The target is a DksA C4-type domain-containing protein from Paenibacillaceae.

Target sequence: MMHKQEELLQRFPWAESKDGNGCGRGHLAPCWCGDGWYTLIYSMFEEIENLFKAENRPMDIEVYEIKEKYGEMRVSIGSSLREVYNIVDTYEQRSSEVCEECGEKGKIRDNNGWLSAHCDSCYQKHIG

Starting antibody Fv, with its heavy chain (HC) and light chain (LC) each numbered sequentially: VH: QITLKESGPTLVKPTQTLTLTCTFSGFSFSDRPLLASWIRQPPGKALEWLASITGHDFIYYNPSLKSRLTVTKDTSKNQVVLTMTNMDPVDTATYYCARLEADGQTYWGQGTLVTVSS VL: DIQMTQSPSSLSTSVGDRVTITCRASQDVGDLFAWYQQKPGKAPKLLIYDATSLASGVASRFSGSGSGTDFTFTISSLQPEDVATYFCQQEVPSHSTFGQGTKLEIK

A model of the two together, with the target as the first chain:
């Protein structure tokens, strides 16, 4: 979903991956997860930004990767502020209750051993 | 910080039921997608996955052993329990509990050697 | 039911050499794939997760590549402390299966 990633990076330019120099690959959120988590990522980035503003610090932070694994959002991030990691952990946990496809309330589903976070409607589409 | 410890008998007779307990510390049971796995390794041989339980109570068993295995959890004791029925000398192995990858780390117990002999 | 085919089963080479180990999954596992090192008497140690990501505290000479069904593990320059058995693992929760292992020795 390129449109959602562009919107996130316009609002939070500090979240753009700096990878491209051969040290590994970060990516633009949410290229490795569904659009249903856009609001979660937006809120997470907003809370992180507000933390740096409250601390009167420049945005000394790198977002290396945002992806889905086992139905949860996984955020790889580097920061000098410990509280950033607590914010990230909170949103990773919340993601298990948000449908990755549509953003409605969901839960972790099992589809032949593959875990994902989906609402009832989106889950029915997957199991066909 | 997160640690796992296996406990249970080290000697079991053929046909008996093995019960192993994995005790966790350093985290509480949560909605995390993969809570614990049981894995065994016969002396000098490959690792064999037995069973996994998720933080959302999905339980998976190795298909070749499914009829002999049961995994339960006890949230109040921070424990996951493996039961394996009808033990045979070929089941002699080191049994591990593990929390497979989360945040670029895995956590393994020290393992317990279970010998099945008459 | 996902079978893991790991090769070679054993390998003897010299310090400084490049080591390559491969695994093939019988079904597409995406990037849910890991590589472990195991020394005698010890529990396995995670080296690579999500097919390509280096685990915490692991030396940069270790690397992983691939996705889907074909995966490769590489040691860029073998060191004496790398003598061990190496296992691949696919991490799909319902089939958390391991390869049969590669025993690595130094000539």
């Amino acid at each position: 979903m390129m449109h959602k990633q562009e919107e996130l990076l316009q609002r939070f330019p500090w979240a753009e991956s700096k990878d491209g120099n051969g040290c590994g690959r970060g990516h633009l959120a949410p290229c490795w997860c569904g659009d249903g988590w856009y609001t979660l990522i937006y809120s997470m980035f907003e809370e992180i930004e507000n933390l740096f503003k409250a601390e009167n610090r420049p945005m000394d932070i790198e977002v290396y990767e945002i992806k889905e694994k086992y139905g949860e959002m996984r955020v790889s991030i580097g920061s000098s502020l410990r509280e950033v990691y607590n914010i990230v952990d909170t949103y990773e946990q919340r993601s298990s209750e948000v449908c990755e496809e549509c953003g409605e309330k969901g839960k972790i589903r099992d589809n032949n051993g593959w875990l994902s976070a989906h609402c009832d409607s989106c889950y029915q589409k997957h199991i066909g | 910080q997160i640690t796992l410890k296996e406990s249970g008998p080290t000697l079991v007779k053929p046909t008996q039921t093995l019960t192993l307990t994995c005790t966790f510390s350093g985290f509480s049971f949560s909605d995390r997608p993969l809570l614990a796995s049981w894995i065994r390794q016969p002396p000098g041989k490959a690792l064999e996955w037995l069973a996994s339980i998720t933080g959302h109570d999905f339980i998976y068993y190795n298909p070749s052993l499914k009829s002999r295995l049961t995994v339960t959890k006890d949230t109040s004791k921070n424990q996951v329990v493996l039961t394996m029925t009808n033990m045979d000398p070929v089941d002699t192995a080191t049994y591990y509990c593990a929390r497979l990858e989360a945040d670029g780390q895995t956590y393994w117990g020290q393992g317990t050697l279970v010998t099945v002999s008459s | 039911d996902i079978q893991m085919t790991q090769s070679p089963s054993s390998l003897s080479t010299s310090v400084g050499d490049r080591v390559t180990i491969t695994c093939r999954a019988s079904q597409d596992v995406g990037d849910l794939f890991a590589w472990y090192q195991q020394k005698p008497g010890k529990a396995p140690k995670l080296l690579i997760y999500d097919a390509t990501s280096l685990a915490s505290g692991v030396a940069s000479r270790f690397s992983g590549s691939g996705s889907g069904t074909d995966f490769t593990f590489t040691i860029s320059s073998l060191q004496p402390e790398d003598v061990a058995t190496y296992f691949c693992q696919q991490e799909v929760p319902s089939h958390s299966t391991f390869g049969q292992g590669t025993k690595l020795e130094i000539k």

Every structure and binding outcome here is computed, and none has been measured.

In the starting design, the first incumbent, HC H56 rests against target I108 and HC A102 grazes target R74. Is HC H56I/A102Q predicted to improve binding to the target?

Result: No, it makes predicted binding far worse. The variant cannot be placed reliably on the target, so its contacts are unknown. Losing the polar histidine ring or crowding target R74 with a longer side chain could be responsible, but the two mutations cannot be separated.

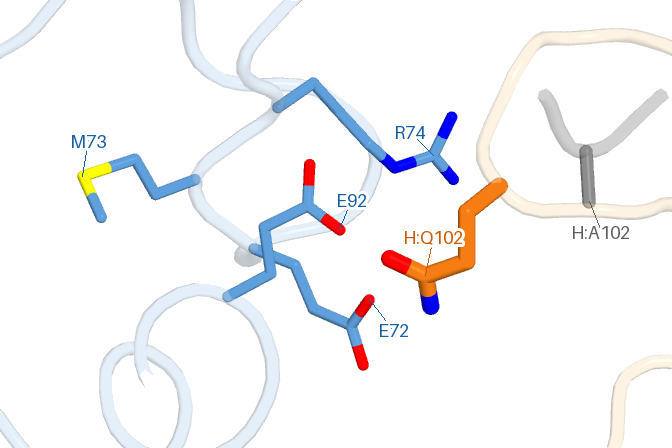
HC A102Q near target E72, R74 and E92, with the old side chain gray, the new one orange and target residues blue. Dashes in these pictures mark polar contacts in a single prediction; only those that persist from model to model count as bonds in the text.

LC Y49 is a framework residue with no stable contact to the target. Could LC Y49N weaken the interaction?

Result: Unlikely; predicted binding stays similar, and the incumbent is kept. Asparagine makes no lasting contact either, which suggests that the aromatic ring adds little to this interface.

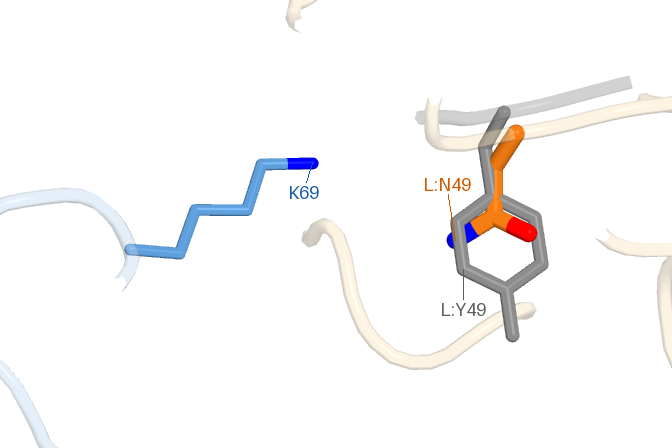
LC Y49N, shown with target K69.

LC L32 in CDR-L1 lies against target K69, Y70 and W114, and LC V92 in CDR-L3 also meets that tryptophan. Is LC L32F/V92F expected to increase affinity for the target?

Result: No; a decrease is expected. No dependable binding arrangement emerges. Two phenyl rings may be too bulky for the space around target W114, although either mutation alone might account for the loss.

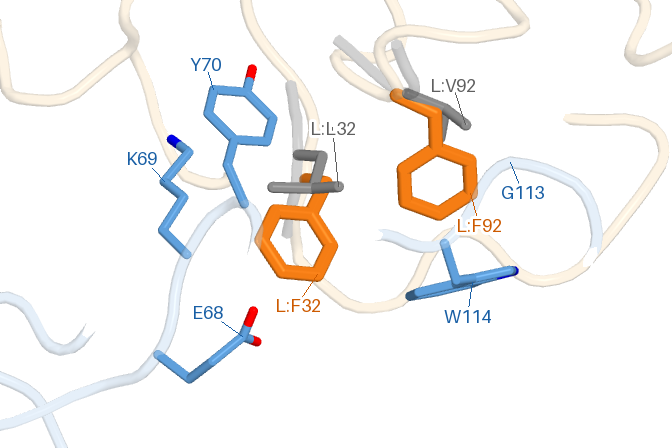
LC L32F/V92F, shown with target K69, Y70 and W114.

HC R32 in CDR-H1 forms salt bridges with target E72 and D89, and sits near the positive charge of target R74. Is the HC R32N variant predicted to be a poorer binder than the incumbent?

Result: No, it is modelled as an equivalent binder, and the incumbent stays. Asparagine only brushes target E72. Relief from repulsion by target R74 may offset the lost salt bridges.

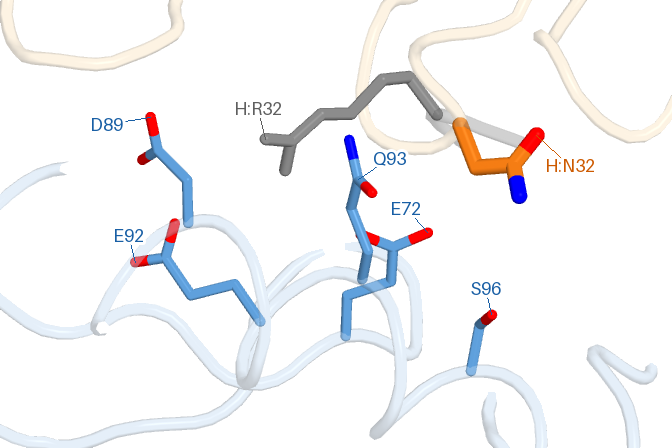
HC R32N, shown with target E72, D89 and E92.

HC D31 in CDR-H1 lightly touches target E72, while LC P93 in CDR-L3 sits against target Y70. Were the binder to carry HC D31H/LC P93Y, how would it fare relative to the incumbent?

Result: Likely worse, according to the prediction. Its position on the target is too uncertain to assign contacts. Replacing a compact, rigid proline with tyrosine could disturb the loop beside target Y70, but the histidine may also contribute.

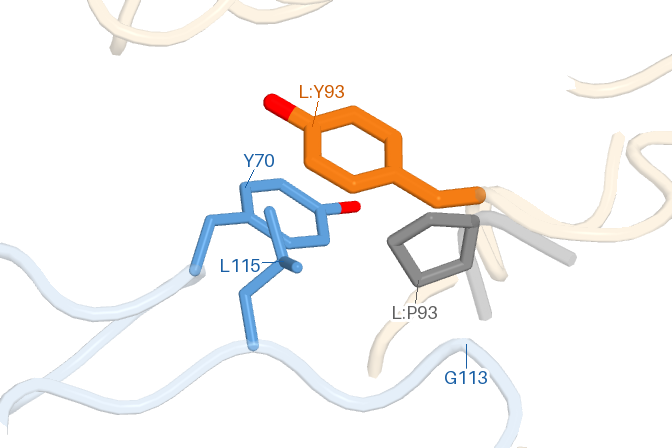
LC P93Y, shown with target Y70, G113 and L115.

HC F58 in CDR-H2 covers target I108, R109 and D110. LC D50 in CDR-L2 forms salt bridges with target K67 and K69. Does HC F58L/LC D50Q improve predicted binding?

Result: No, it makes predicted binding worse. The modelled complex is too uncertain to interpret. Glutamine cancels a negative charge facing two lysines and leucine offers less flat surface than phenylalanine, so both are plausible causes.

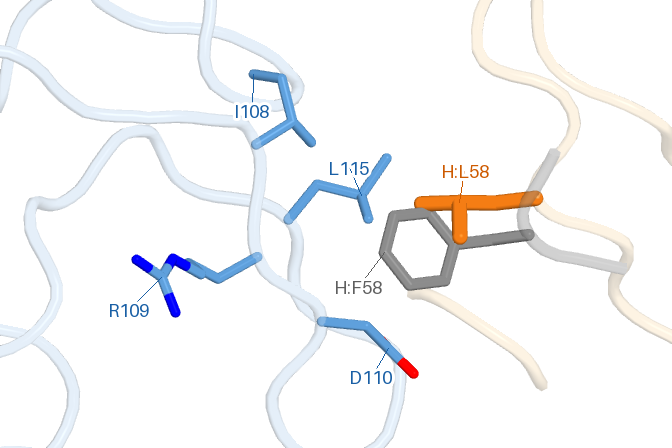
HC F58L, shown with target I108, R109, D110 and L115.

HC Y60 in CDR-H2 leans on target D110 and hydrogen-bonds to it. Could HC Y60W weaken the interaction with the target?

Result: Yes, it is predicted to weaken it. The variant finds no convincing placement. Tryptophan is larger and lacks the tyrosine hydroxyl, so it probably cannot reproduce the fit against target D110.

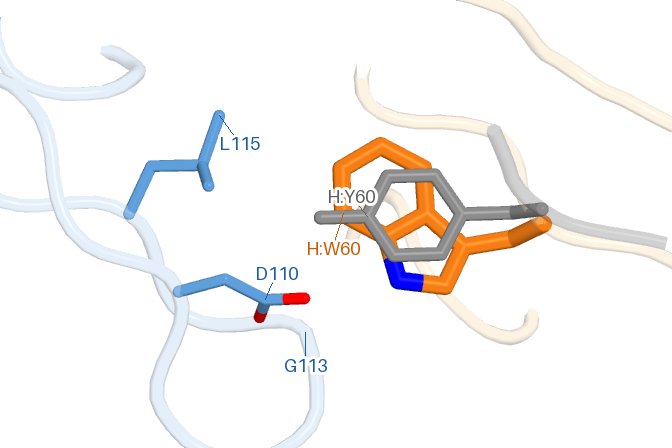
HC Y60W, shown with target D110, G113 and L115.

HC P33 in CDR-H1 nestles against target Y70 and E72. Is HC P33V expected to increase affinity for the target?

Result: Yes, an increase is expected, and this design becomes the incumbent. Valine itself holds no stable contact, but HC H56 gains a hydrogen bond to target E72 and HC L100 now meets target Y70. The salt bridge from LC E91 to target K69 is lost. Removing proline's backbone constraint may let the surrounding loops settle more favorably.

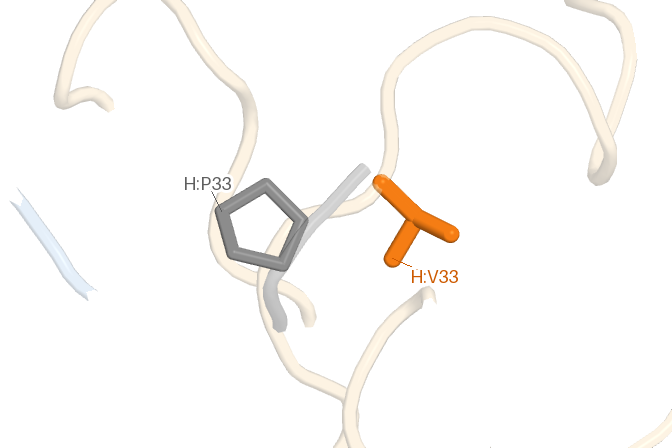
HC P33V, with no target residue close enough to be drawn.

In the new incumbent, HC D31 just reaches target Q93. HC E101 in CDR-H3, which paired with target K69 and R74 in the starting design, now has no steady partner. Is the HC D31R/E101D variant predicted to be a poorer binder than the incumbent?

Result: No, it is modelled as a far better binder and becomes the incumbent, retaining HC P33V. HC R31 makes no lasting contact, and HC D101 only grazes target R74. The gains appear elsewhere: HC F29 settles against target Y85 and D89, and HC S30 hydrogen-bonds to that aspartate. A more positive CDR-H1 may approach this acidic helix more easily, and the shorter acid may adjust CDR-H3, but neither mutation can be credited alone.

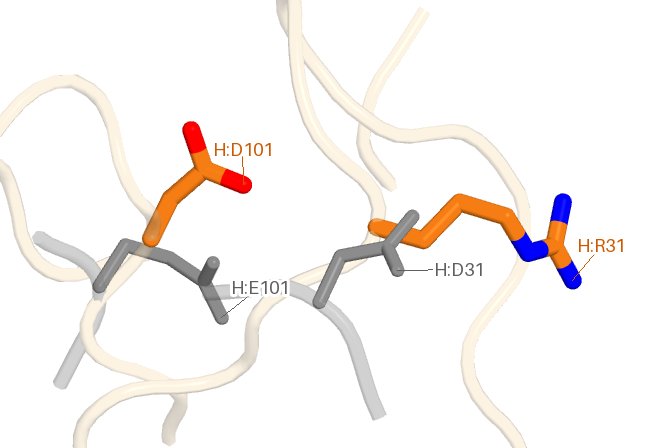
HC D31R/E101D, with no target residue near enough to be shown.

LC A55 in CDR-L2 has no consistent contact with the target. Were the binder to carry LC A55Q, how would it fare relative to the incumbent?

Result: Likely on par in predicted binding, so the mutation is not carried forward. Glutamine also finds no partner. LC D50 loses its close packing against target K67, apparently at little cost.

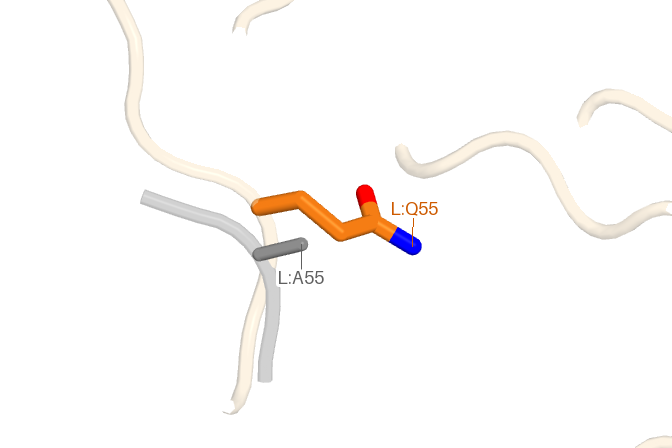
LC A55Q, with no target residue within drawing range.

LC S94 in CDR-L3 sits against G113 in a target loop. Does LC S94Y improve predicted binding?

Result: No, it makes predicted binding far worse. Tyrosine reaches target W114 as well as G113, and HC R32 gains packing against target E92. However, HC F29 and S30 both lose their hold on target D89. The bulky ring may shift the binder enough that a local gain costs more valuable contacts across the interface.

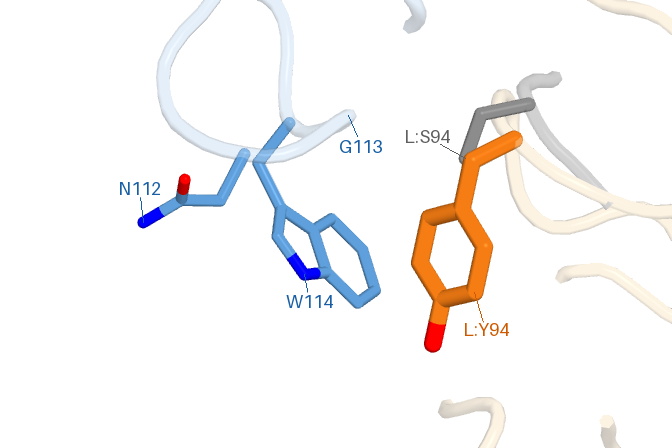
LC S94Y, shown with target N112, G113 and W114.

HC Y60 still rests on target D110 and hydrogen-bonds to it in the incumbent. Could HC Y60F weaken the interaction?

Result: Yes, it is predicted to weaken it greatly. Phenylalanine lies against target D110 and L115, but the hydrogen bond is gone, as are the contacts of HC F29 and S30 with target D89. Since tryptophan also fares poorly here, the position appears to need tyrosine's hydroxyl as well as a ring.

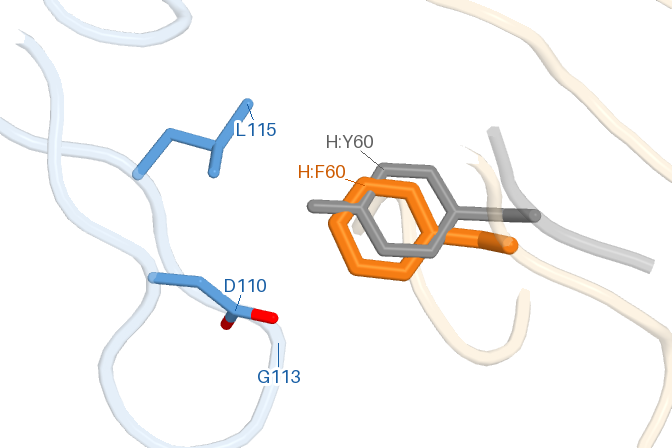
HC Y60F, shown with target D110, G113 and L115.

LC A51 in CDR-L2 makes no stable contact with the target. Is LC A51F expected to increase affinity?

Result: No; a large decrease is expected. Phenylalanine gains no steady partner, and the contacts do not explain the loss. One possibility is that the large ring disturbs the loop carrying the neighboring LC D50.

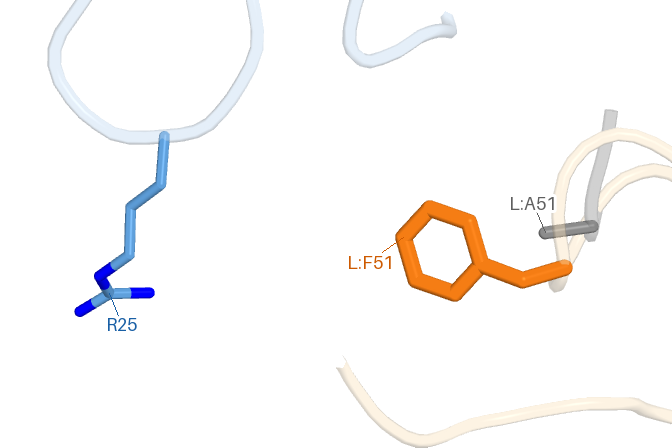
LC A51F, shown with target R25.

In the incumbent, HC F58 lies across target I108, D110 and L115. Is the variant with HC F58L as its only new mutation predicted to be a poorer binder?

Result: Yes, a far poorer binder in the prediction. Leucine only skims target I108 and L115. LC P93 picks up a contact with target L115, but HC F29 and S30 let go of target D89. The broad aromatic face probably covers these target strands in a way that leucine cannot.

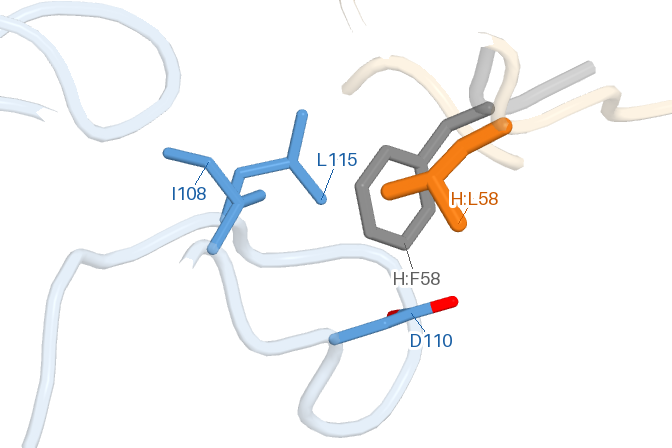
HC F58L, shown with target I108, D110 and L115.

LC D31 in CDR-L1 forms a salt bridge with target K67. Were the binder to carry LC D31N, how would it fare relative to the incumbent?

Result: It is predicted to fare far worse. Asparagine loses the salt bridge and merely brushes target W32. LC E91 regains its salt bridge to target K69, but HC F29 comes away from target Y85 and D89. Because asparagine and aspartate are similar in size, the missing charge is the likely cause.

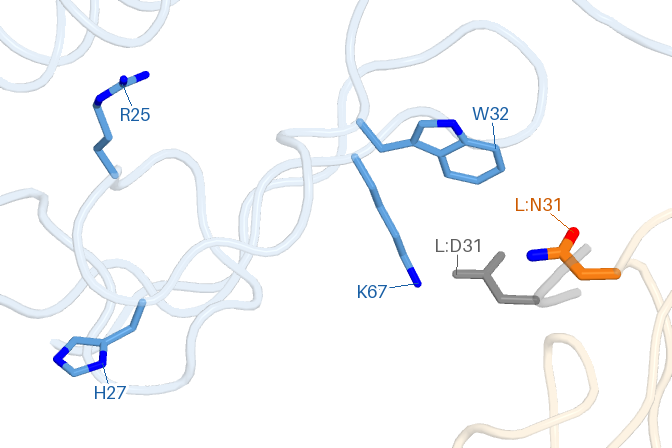
LC D31N, shown with target R25, H27, W32 and K67.

The best design overall carries HC D31R/P33V/E101D with an unchanged LC. It is predicted to bind far better than the starting design, and its interface is modelled with moderate confidence.

Final sequences: VH: QITLKESGPTLVKPTQTLTLTCTFSGFSFSRRVLLASWIRQPPGKALEWLASITGHDFIYYNPSLKSRLTVTKDTSKNQVVLTMTNMDPVDTATYYCARLDADGQTYWGQGTLVTVSS VL: DIQMTQSPSSLSTSVGDRVTITCRASQDVGDLFAWYQQKPGKAPKLLIYDATSLASGVASRFSGSGSGTDFTFTISSLQPEDVATYFCQQEVPSHSTFGQGTKLEIK

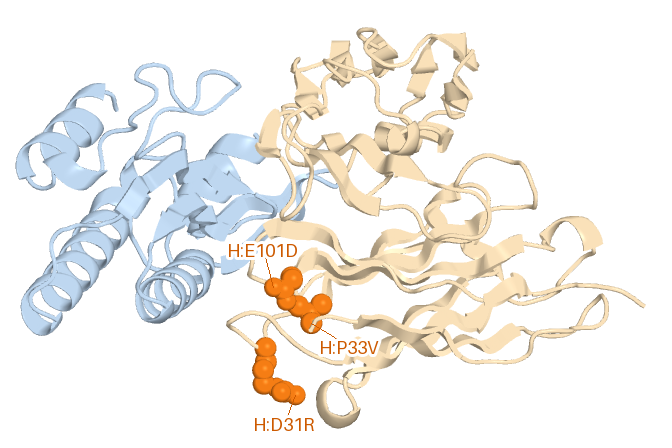
The whole final complex, with the target pale blue, the binder pale orange and the side chains of HC D31R/P33V/E101D as orange spheres.

The predictions favor a binder with aromatic side chains in CDR-H2: phenylalanine at HC 58 over target I108, D110 and L115, and tyrosine at HC 60 to hydrogen-bond with target D110. They also favor acids facing target K67 and K69. The evidence is clearest for LC D31, since LC D50 is changed only alongside another mutation. Around target Y70 and W114, the favored design keeps the compact nonpolar residues LC L32, V92 and P93, with a small serine at LC 94 beside target G113.

On the target's acidic side, the predictions favor a CDR-H1 that brings HC F29 against target Y85 and D89 and lets HC S30 hydrogen-bond to that aspartate, while HC H56 bonds to target E72. This arrangement comes with valine at HC 33 and the pair of arginine at HC 31 and aspartate at HC 101, all of which seem to act indirectly. HC R32 forms salt bridges with target E72, D89 and E92, although asparagine does about as well there in the starting design.

The changes to avoid, by these predictions, are bulky rings at LC 51 or 94, leucine at HC 58, phenylalanine or tryptophan at HC 60, and loss of the charge at LC 31. Several of these also loosen CDR-H1 from target D89, so a mutation is best judged by its effect on the whole interface.